# Side-chain swaps in a minibinder against HpaR

The target is HpaR, the homoprotocatechuate degradation operon regulator from Actinomycetota.

Target sequence: MALMRARESAMRVFRPVLAAHDLTEQQWRVLRCLAAEPAGLEVGEIAERTFLLGPSLSRILSRLDERGLVVRDTVAHDQRRCRVALADAGWDIVRTVAPHSEAAYGLIERRFGRQRLDHLTTLLDELAAIDWASPDPDDPDPEAAP

Starting binder sequence: HGLSPPTITSIIASATAYVIDRITNIDVLVGIAEHEERRRERRNGKKNRKKRKKFRKKRKKYKKKFKKFQKIFIFLMQ

In silico complex, binder last:
């Protein structure tokens, strides 16, 4: 598919930047989501935003913490309420790396075309309107509100 | 092309993940700008309410878009 190939071509440029900062793509996804919420996120919120399973996220957060890129603020007696935010070193990395991510997506937009990307987004919106979980032989609308 | 039966779902999930990534990258830029503004406010001791409102509005917009596509992605990955 053209979009997947375009993304892979753009990622060829972006991956060396991640490697230069000793980051995996999963680690970058975590740092990226924390930058989007400067006040920090609870671990469960990070898992939701990054689509990472708990054990994988726990290992990633431990690795980032060892590097001084994140800070954890554990609510005194409640480990489930552990809040994570970027440390200053984490912000420095995000500030350095984010423009390269922007450049990679900018290349996709220029090569594939902004109108075509807008059409893709519209098609995905239309797919979202379909009830994929409904095993409907007739496809009636039983949820019609009075 | 000789991909397995879950390939169509995987292709749609990959396209949805791409849109989520693009939304998130914009959200990161807003986050960087907000972090720099808060650092400036700490140095000057003066809050800029207009800029804070602008950041909140942008964050709310992209959070709504993110949650929409996140629901699609989670559904497809089940």
């Amino acid at each position: 598919m053209a979009l997947m190939r375009a993304r892979e071509s753009a990622m060829r440029v972006f991956r060396p930047v991640l490697a230069a900062h000793d980051l995996t793509e999963q680690q970058w996804r975590v740092l990226r989501c924390l930058a989007a919420e400067p006040a920090g996120l609870e671990v469960g919120e990070i898992a939701e935003r990054t689509f990472l399973l708990g054990p994988s996220l726990s290992r990633i957060l431990s690795r980032l913490d060892e590097r001084g890129l994140v800070v954890r603020d554990t609510v005194a007696h409640d480990q489930r309420r552990c809040r994570v935010a970027l440390a200053d070193a984490g912000w420095d990395i995000v500030r350095t790396v984010a423009p390269h991510s922007e450049a990679a997506y900018g290349l996709i937009e220029r090569r594939f075309g902004r109108q075509r990307l807008d059409h893709l987004t519209t098609l995905l919106d239309e797919l979202a309107a379909i009830d994929w979980a409904s095993p409907d032989p007739d496809d009636p609308d039983p949820e019609a509100a009075p | 092309h000789g991909l397995s039966p879950p390939t169509i779902t995987s292709i749609i999930a990959s396209a949805t993940a791409y849109v989520i990534d693009r939304i998130t990258n914009i959200d990161v830029l807003v986050g960087i700008a907000e972090h720099e503004e808060r650092r400036r406010e700490r140095r000057n001791g003066k809050k800029n309410r207009k800029k804070r409102k602008k950041f909140r509005k942008k964050r709310k917009k992209y959070k709504k878009k993110f949650k929409k596509f996140q629901k699609i992605f989670i559904f497809l990955m089940q």

Nothing here is measured at the bench: every structure and every effect on binding is a computer prediction.

1. We begin with the starting binder as our reference and swap Asn25 to Phe, in its first helix. Computed binding goes down. Asn25 hydrogen bonds to the target's Ser101 and rests against Tyr105. Phenylalanine is larger and cannot make that bond, which may matter in this background, but the mutant has no reliable pose in which to check.

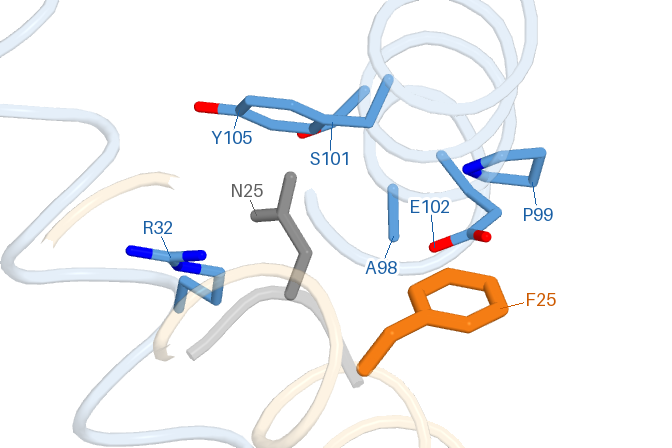
Binder Asn25 to Phe, with the old side chain gray, the new one orange, and target residues including Ser101, Glu102 and Tyr105 blue. The close-ups each come from a single predicted structure, whose polar contacts are dashed; the text follows the consensus of the predictions, so the two can differ.

2. Next we swap Glu36 to Tyr in the first helix and Phe66 to Arg in the second. The mutant is predicted to bind more weakly. In the reference, Glu36 forms a salt bridge with target Arg95, and Phe66 lies against target Arg49. The mutant's placement is uncertain, but removing a charge pair and putting a positive charge beside an arginine are both plausible costs.

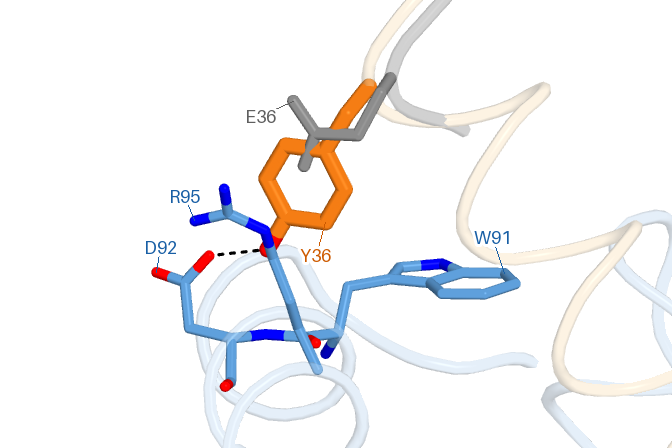
Binder Glu36 to Tyr, with target Trp91, Asp92 and Arg95.

3. Swapping Ile11 to Leu, early in the first helix, leaves computed binding about level. Isoleucine only grazes the target's Met1 and Met4, and leucine grazes Met1, so a conservative change at this margin probably has little to act on. Elsewhere, binder Arg39 comes near the like-charged target Arg95. We keep isoleucine.

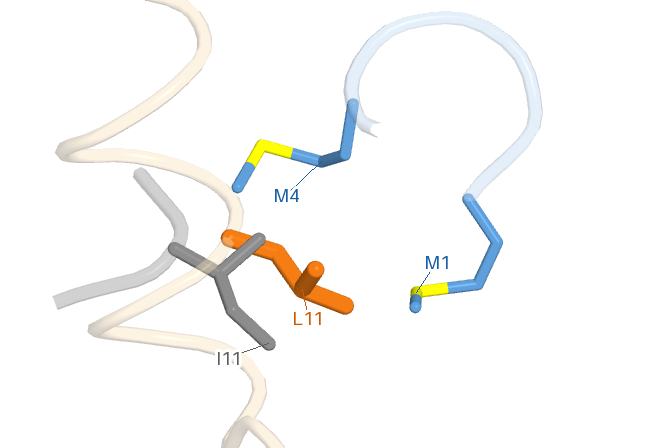
Binder Ile11 to Leu, beside target Met1 and Met4.

4. Near the end of the second helix, we swap Phe73 to Trp and Phe75 to Ile. The modelled interface deteriorates. The original rings meet aromatic partners on the target, Phe51 and Trp132 respectively. One swap enlarges a ring and the other removes one; either could spoil the fit, and we have no dependable pose to tell us which.

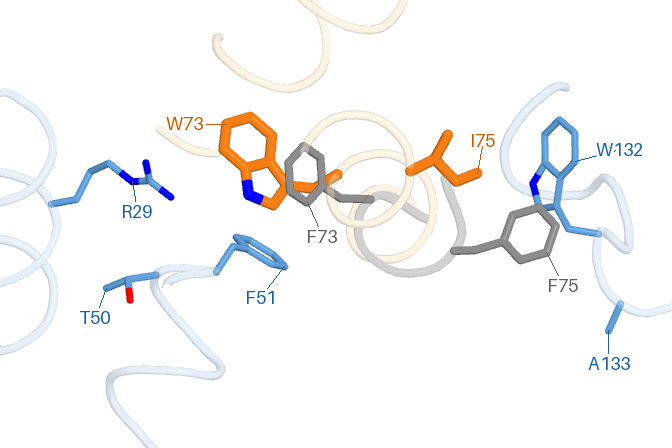
Binder Phe73 to Trp and Phe75 to Ile, with target residues including Phe51 and Trp132.

5. Now Glu36 to Tyr is paired with Lys68 to Arg, in the second helix. This mutant is inferior by the score. Both original residues make salt bridges to the target, Glu36 with Arg95 and Lys68 with Asp125, and the new contacts cannot be trusted. Arginine preserves its position's charge while tyrosine does not, so suspicion falls on Tyr36, although we never see that swap alone.

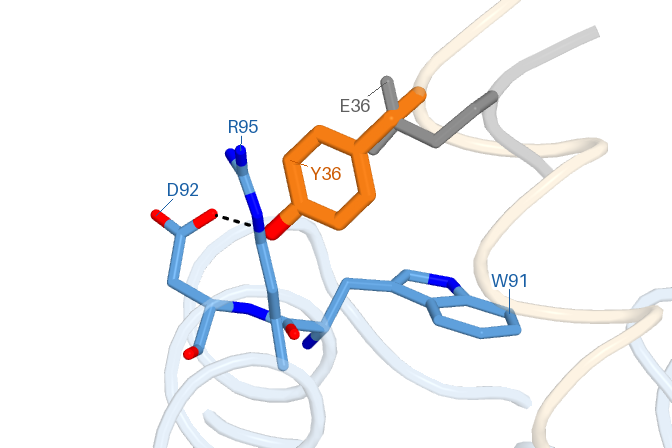
Binder Glu36 to Tyr, shown against target Trp91, Asp92 and Arg95.

6. With Gln70 to His and Phe75 to Arg, both in the second helix, computed binding goes down. Gln70 hydrogen bonds to the backbone of target Glu48 and leans on Phe51, while binder Phe75 covers target Trp132. Histidine may miss that bond, and arginine puts charge into an aromatic contact. Both ideas are inference, since the prediction settles on no clear arrangement.

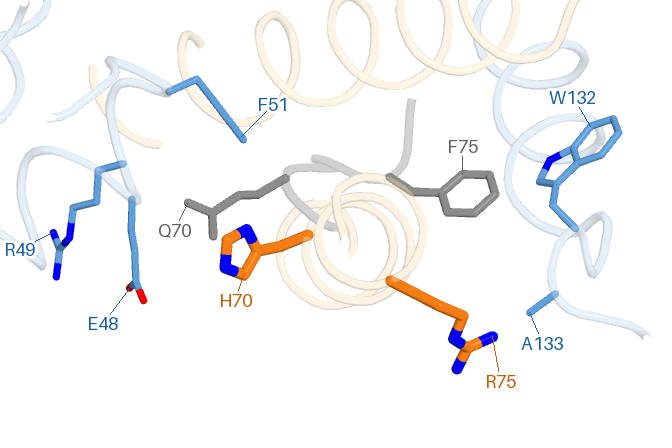
Binder Gln70 to His and Phe75 to Arg, with target residues including Glu48, Phe51 and Trp132.

7. Back in the first helix, we swap Thr16 to Tyr and Tyr18 to Phe, and the mutant is predicted to bind more weakly. Thr16 just brushes target Leu124, whereas Tyr18 nestles among the target's Leu3, Tyr105, Ile108 and Leu117. Added bulk at 16 or the missing hydroxyl at 18 could be responsible, but the complex is too uncertain to say.

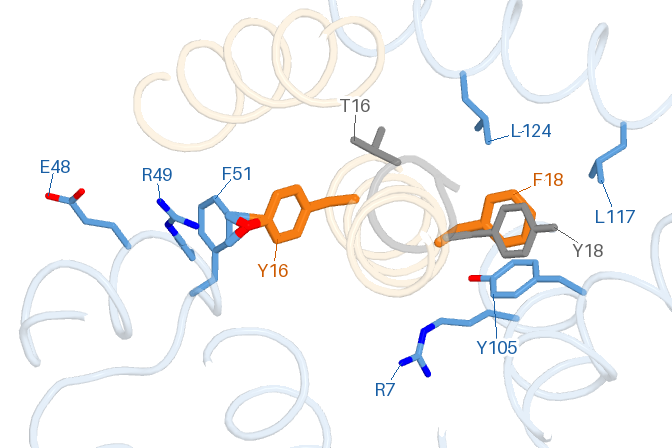
Binder Thr16 to Tyr and Tyr18 to Phe, with target residues including Phe51, Tyr105, Leu117 and Leu124.

8. Here we take one swap in each helix, Gly31 to Met and Phe73 to Tyr. The modelled interface deteriorates. Gly31 lightly touches the target's Ala35, Pro38 and Trp91, where a long side chain may not fit. Phe73 lies on target Phe51, where a hydroxyl may be unwelcome. No trustworthy pose emerges to separate these possibilities.

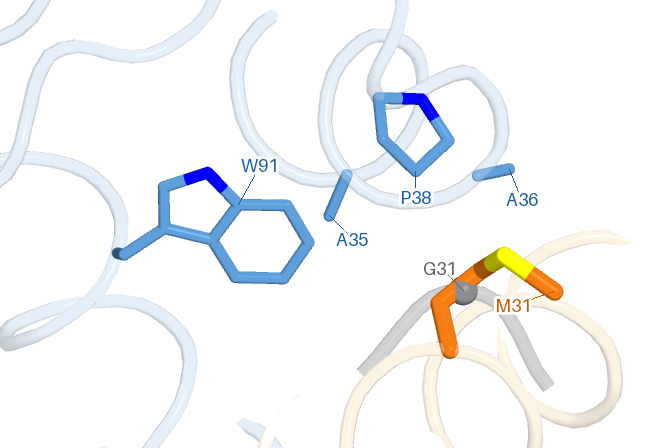
Binder Gly31 to Met, with target Ala35, Ala36, Pro38 and Trp91.

9. The single swap Gln70 to Arg is inferior by the score. We cannot place the arginine reliably, but this time the loss belongs to one position. Glutamine's neutral amide seems well sized to reach the backbone of target Glu48 while lying against Phe51, a reading that also fits the histidine mutant. The starting binder is still our reference.

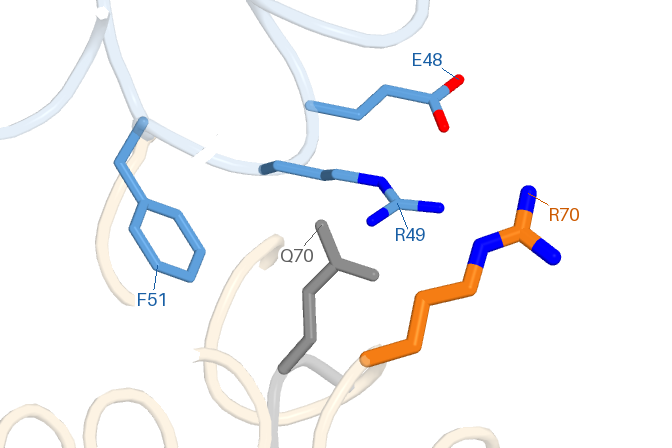
Binder Gln70 to Arg, with the mutant laid onto the earlier design's pose beside target Glu48, Arg49 and Phe51.

10. We swap Val28 to Ala in the first helix, and computed binding goes up. Valine contacts the target's Arg32 and Ala35; alanine keeps only Arg32. Elsewhere, binder Asp21 loses its salt bridge to target Arg7, and binder Arg39 approaches target Arg95. These changes do not explain a gain, though a smaller side chain may let the helix seat more comfortably. This mutant becomes the reference.

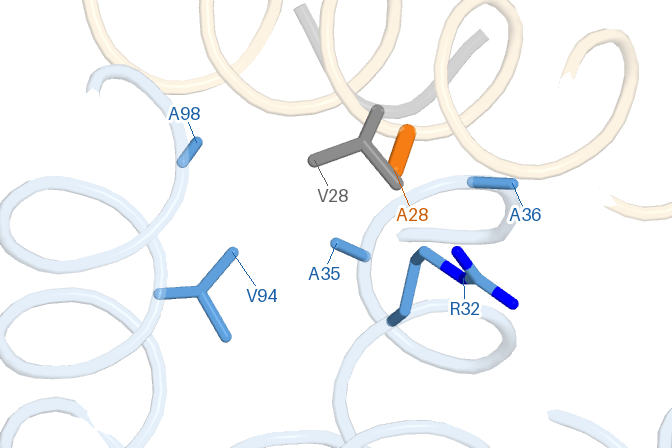
Binder Val28 to Ala, with target residues including Arg32, Ala35 and Ala36.

11. On that background we swap Asp27 to Leu in the first helix and Lys63 to Arg in the second. The mutant is predicted to bind far more tightly. Yet the partners are unchanged: residue 27 rests on target Ala36, and residue 63 forms a salt bridge with target Glu37 while sitting near the like-charged Arg49. Perhaps leucine suits a nonpolar alanine better than a carboxylate does, or arginine presents its charge better. Neither swap can take the credit alone, and both enter the reference.

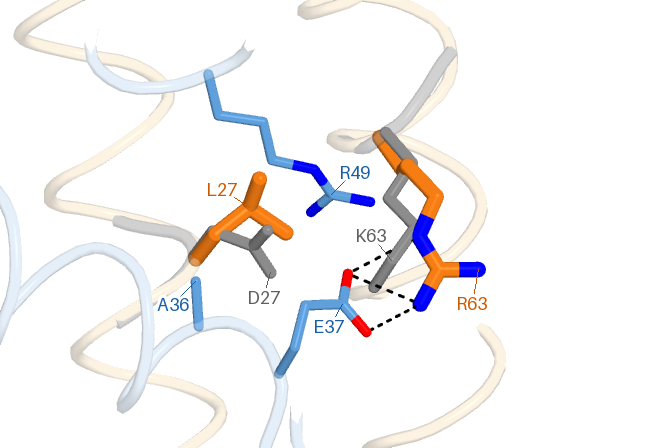
Binder Asp27 to Leu and Lys63 to Arg, with target Ala36, Glu37 and Arg49.

12. Next come Thr24 to Ala in the first helix and Ile72 to Leu in the second. The modelled interface improves. Alanine only skims target Arg32, which threonine presses against. Leucine keeps isoleucine's contact with target Ala128 and adds Leu127, so its shape may better suit this nonpolar patch. Binder Arg63 also settles against target Arg49. The gain comes even though binder Leu27 eases off target Ala36, and binder Arg22 and Arg39 lose salt bridges to target Glu109 and Asp92. We carry both swaps forward without knowing their separate shares.

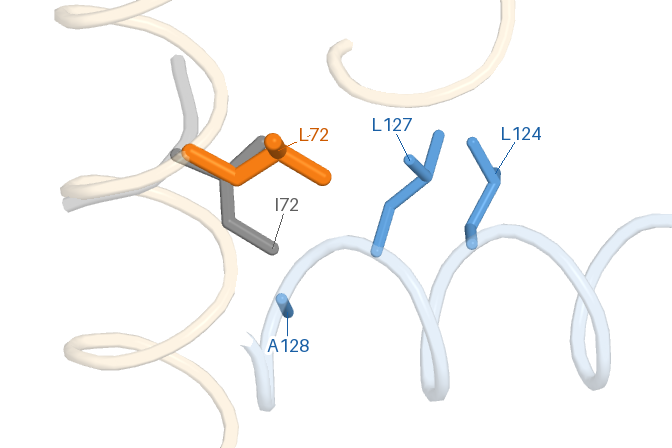
Binder Ile72 to Leu, with target Leu124, Leu127 and Ala128.

13. Swapping Tyr18 to Leu along with Ile74 to Phe, late in the second helix, makes little difference to computed binding. Leu18 keeps target Ile108 and picks up Leu3, but gives up Tyr105 and Leu117; binder Asp21 and Arg22 also lose their hydrogen bonds to target Tyr105. Meanwhile Phe74 lies against target Phe51, which isoleucine scarcely reaches. Gains and losses may cancel, and the reference stands.

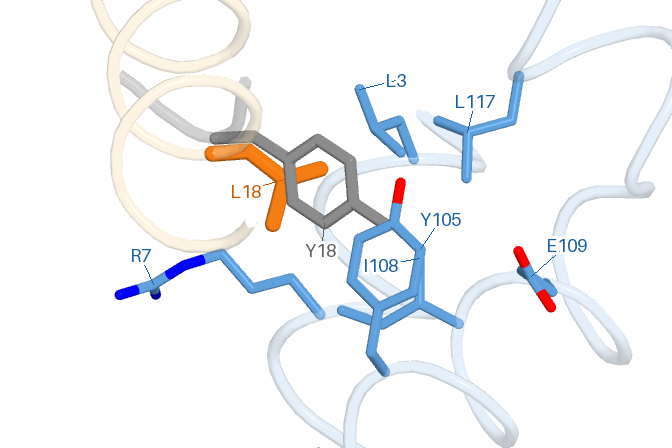
Binder Tyr18 to Leu, with target residues including Leu3, Tyr105, Ile108 and Leu117.

14. Within the first helix we swap Ala15 to Leu and Ala28 to Gly. By the score, the mutant is on a par with the reference. Leu15 retains target Leu120 and adds Leu3, while Gly28 has only glancing contact with the target's Arg32, Ala35 and Ala36. Binder Arg22 regains its salt bridge to target Glu109. Losing alanine's contact with Arg32, or its stronger helix preference, could offset these additions. Neither swap is kept.

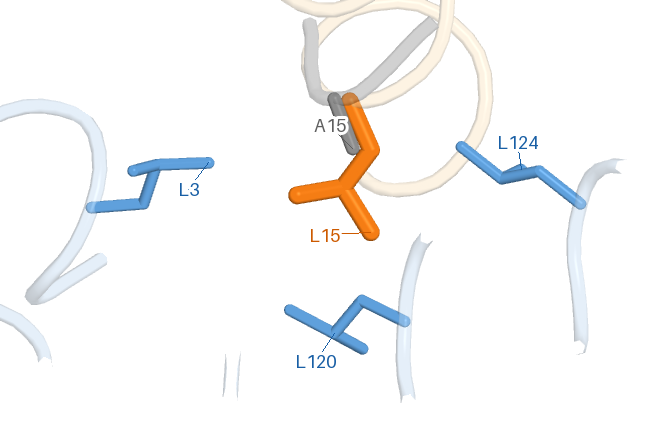
Binder Ala15 to Leu, with target Leu3, Leu120 and Leu124.

15. Now we combine Ala24 to Ser with Asn25 to Phe, and the mutant is predicted to bind about as tightly as the reference. Serine, like alanine, hardly meets target Arg32. Phe25 trades asparagine's hydrogen bonds to target Ser101 and Glu102 for packing across Arg32, Ala98, Ser101, Glu102 and Tyr105. Binder Arg22 loses its backbone hydrogen bond to target Tyr105, and binder Leu29 and Ile32 come away from target Glu102 and Arg95. The cost of Phe25 in the first mutant therefore appears to depend on the surrounding sequence. We stay with Ala24 and Asn25.

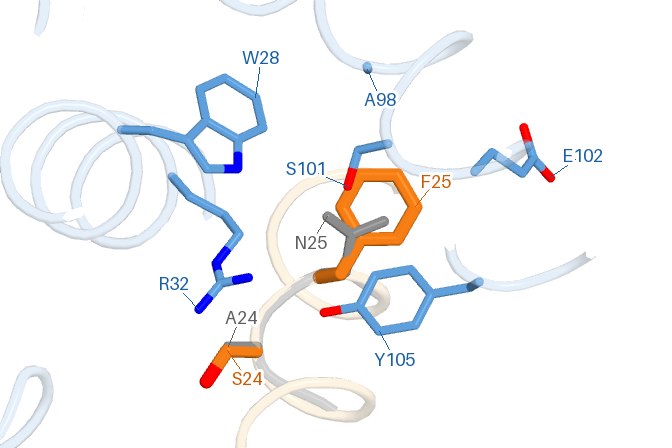
Binder Ala24 to Ser and Asn25 to Phe, with target residues including Arg32, Ser101, Glu102 and Tyr105.

16. With Pro6 to Ala, in the loop ahead of the first helix, the modelled interface holds steady. Neither residue makes a lasting contact with the target, which probably accounts for the indifference. Proline stays.

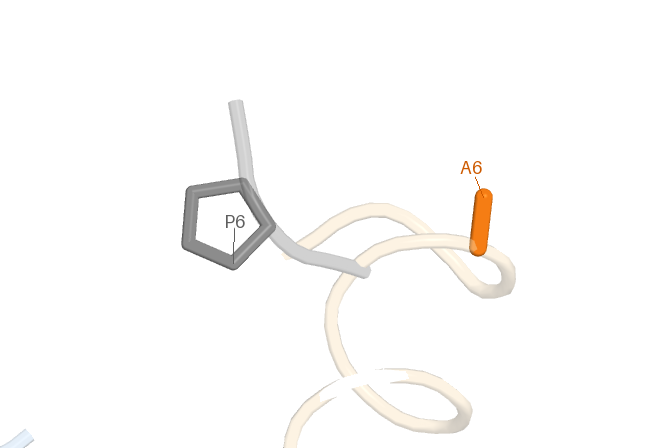
Binder Pro6 to Ala, with the old binder laid onto the new pose and no target residue near enough to draw.

17. We swap Tyr18 to Arg and Arg63 to Met. Computed binding is essentially unchanged. Arg18 leaves tyrosine's target partners, Tyr105, Ile108 and Leu117, for Leu3 and the like-charged Arg7, and binder Asp21 and Arg22 lose their hydrogen bonds to Tyr105. Met63 still lies against target Arg49, now without a competing positive charge. That relief might balance a cost at 18, but the pair cannot prove it. We adopt neither.

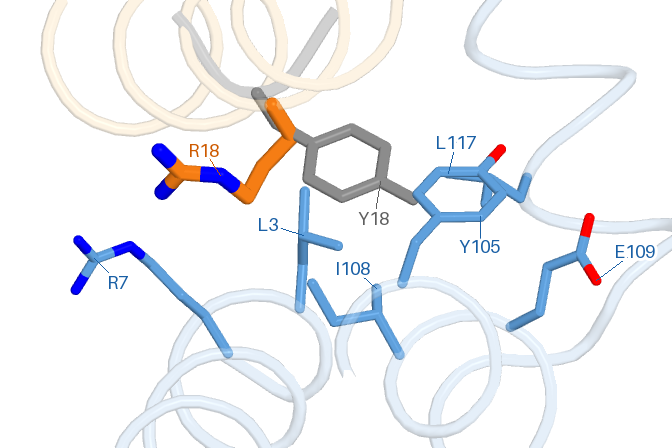
Binder Tyr18 to Arg, with target residues including Leu3, Arg7 and Tyr105.

18. His35 to Glu, in the first helix, comes together with Leu72 to Tyr. The result is roughly a tie by the score. Glutamate rests on target Trp91 as histidine does, and tyrosine keeps the target's Leu127 and Ala128 while extending to Trp132. Binder Arg39 gains a salt bridge to target Asp88, and binder Arg22 loses its backbone hydrogen bond to target Tyr105. Both positions seem to allow some variety when their packing survives. The reference is unchanged.

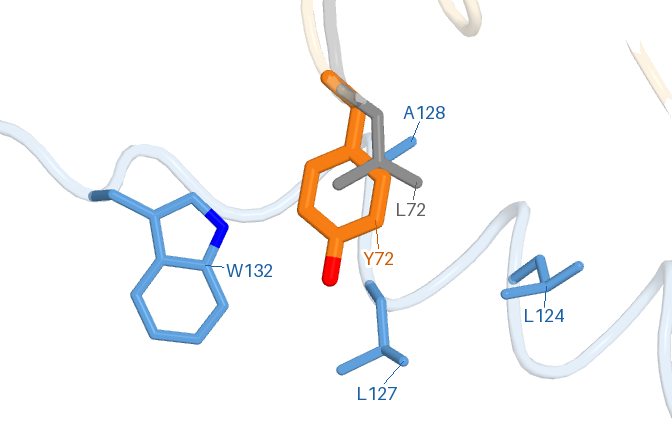
Binder Leu72 to Tyr, with target Leu124, Leu127, Ala128 and Trp132.

19. We swap Leu27 to Val in the first helix and Phe69 to Glu in the second. Computed binding goes down sharply. Valine makes fuller contact with target Ala36 than leucine does. Phe69, however, spreads over the target's Leu124, Asp125 and Ala128, and glutamate loses that packing while putting a negative charge beside Asp125. The first helix shifts its contacts too: Ala15 gains target Leu124, Tyr18 exchanges target Leu117 for Arg7, Asp21 pairs with that same arginine, and the backbone hydrogen bonds to target Tyr105 disappear. Glu69 is the likelier cause, although it is not tested alone. Both swaps are dropped.

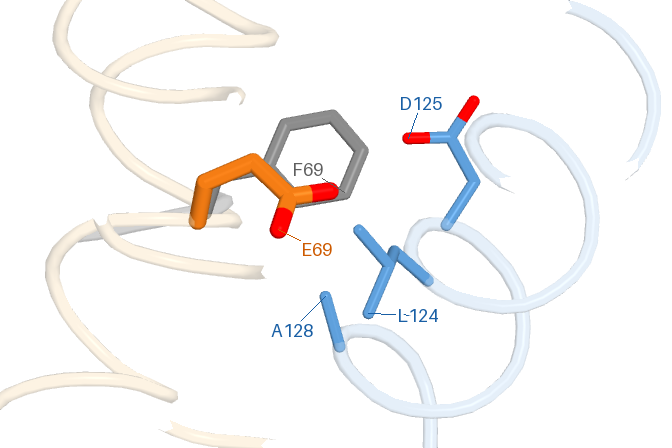
Binder Phe69 to Glu, with target Leu124, Asp125 and Ala128.

The best design overall is mutant 12, which is predicted to bind far more tightly than the start and has a confidently modelled interface. It carries Thr24 to Ala, Asp27 to Leu, Val28 to Ala, Lys63 to Arg and Ile72 to Leu.

Final binder sequence: HGLSPPTITSIIASATAYVIDRIANILALVGIAEHEERRRERRNGKKNRKKRKKFRKKRKKYRKKFKKFQKLFIFLMQ

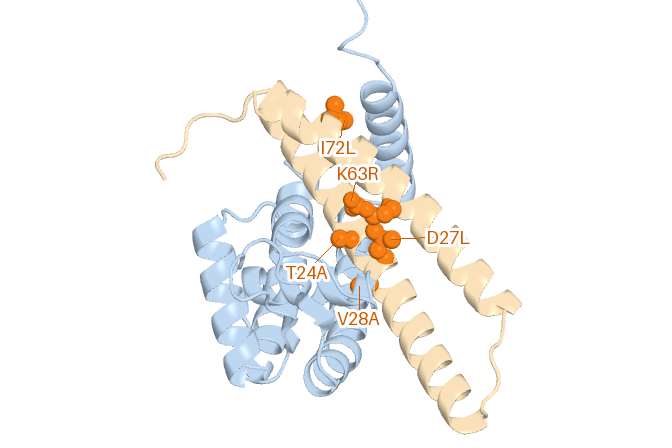
The whole final complex, with the target pale blue, the binder pale orange, and side chains that differ from the start as orange spheres.

So what does HpaR want from a binder? Along the first helix, the predictions favor small side chains facing target Arg32. Alanine at binder position 28 is the one gain seen in isolation. Alanine at 24 and leucine at 27 each arrive with a partner, the latter alongside Arg63 in the largest gain. Around them, polar residues meet matching groups: binder Asp21 pairs with target Arg32, Asn25 hydrogen bonds to target Ser101 and Glu102, and Glu36 pairs with target Arg95. Binder Tyr18 appears to support the hydrogen bonds around target Tyr105, though some double mutants replace it at no net cost.

Along the second helix, the predictions favor nonpolar packing with a few well-placed polar groups. Binder Phe69 and Leu72 cover the target's Leu124, Leu127 and Ala128, with Lys68 answering the charge of target Asp125. Phenylalanines at binder positions 66, 73 and 75 meet target Arg49, Phe51 and Trp132, and glutamine at 70 reaches the backbone of target Glu48.

The predictions argue against arginine at binder position 70 and, on the evidence of paired swaps, against an acid at 69, losing the acid at 36, or disturbing those phenylalanines. Extra contacts at 15, 72 or 74 bring no net gain in the later pairs tested, so the favored design keeps its aromatic packing and polar partners intact and stays small where it faces the target's Arg32.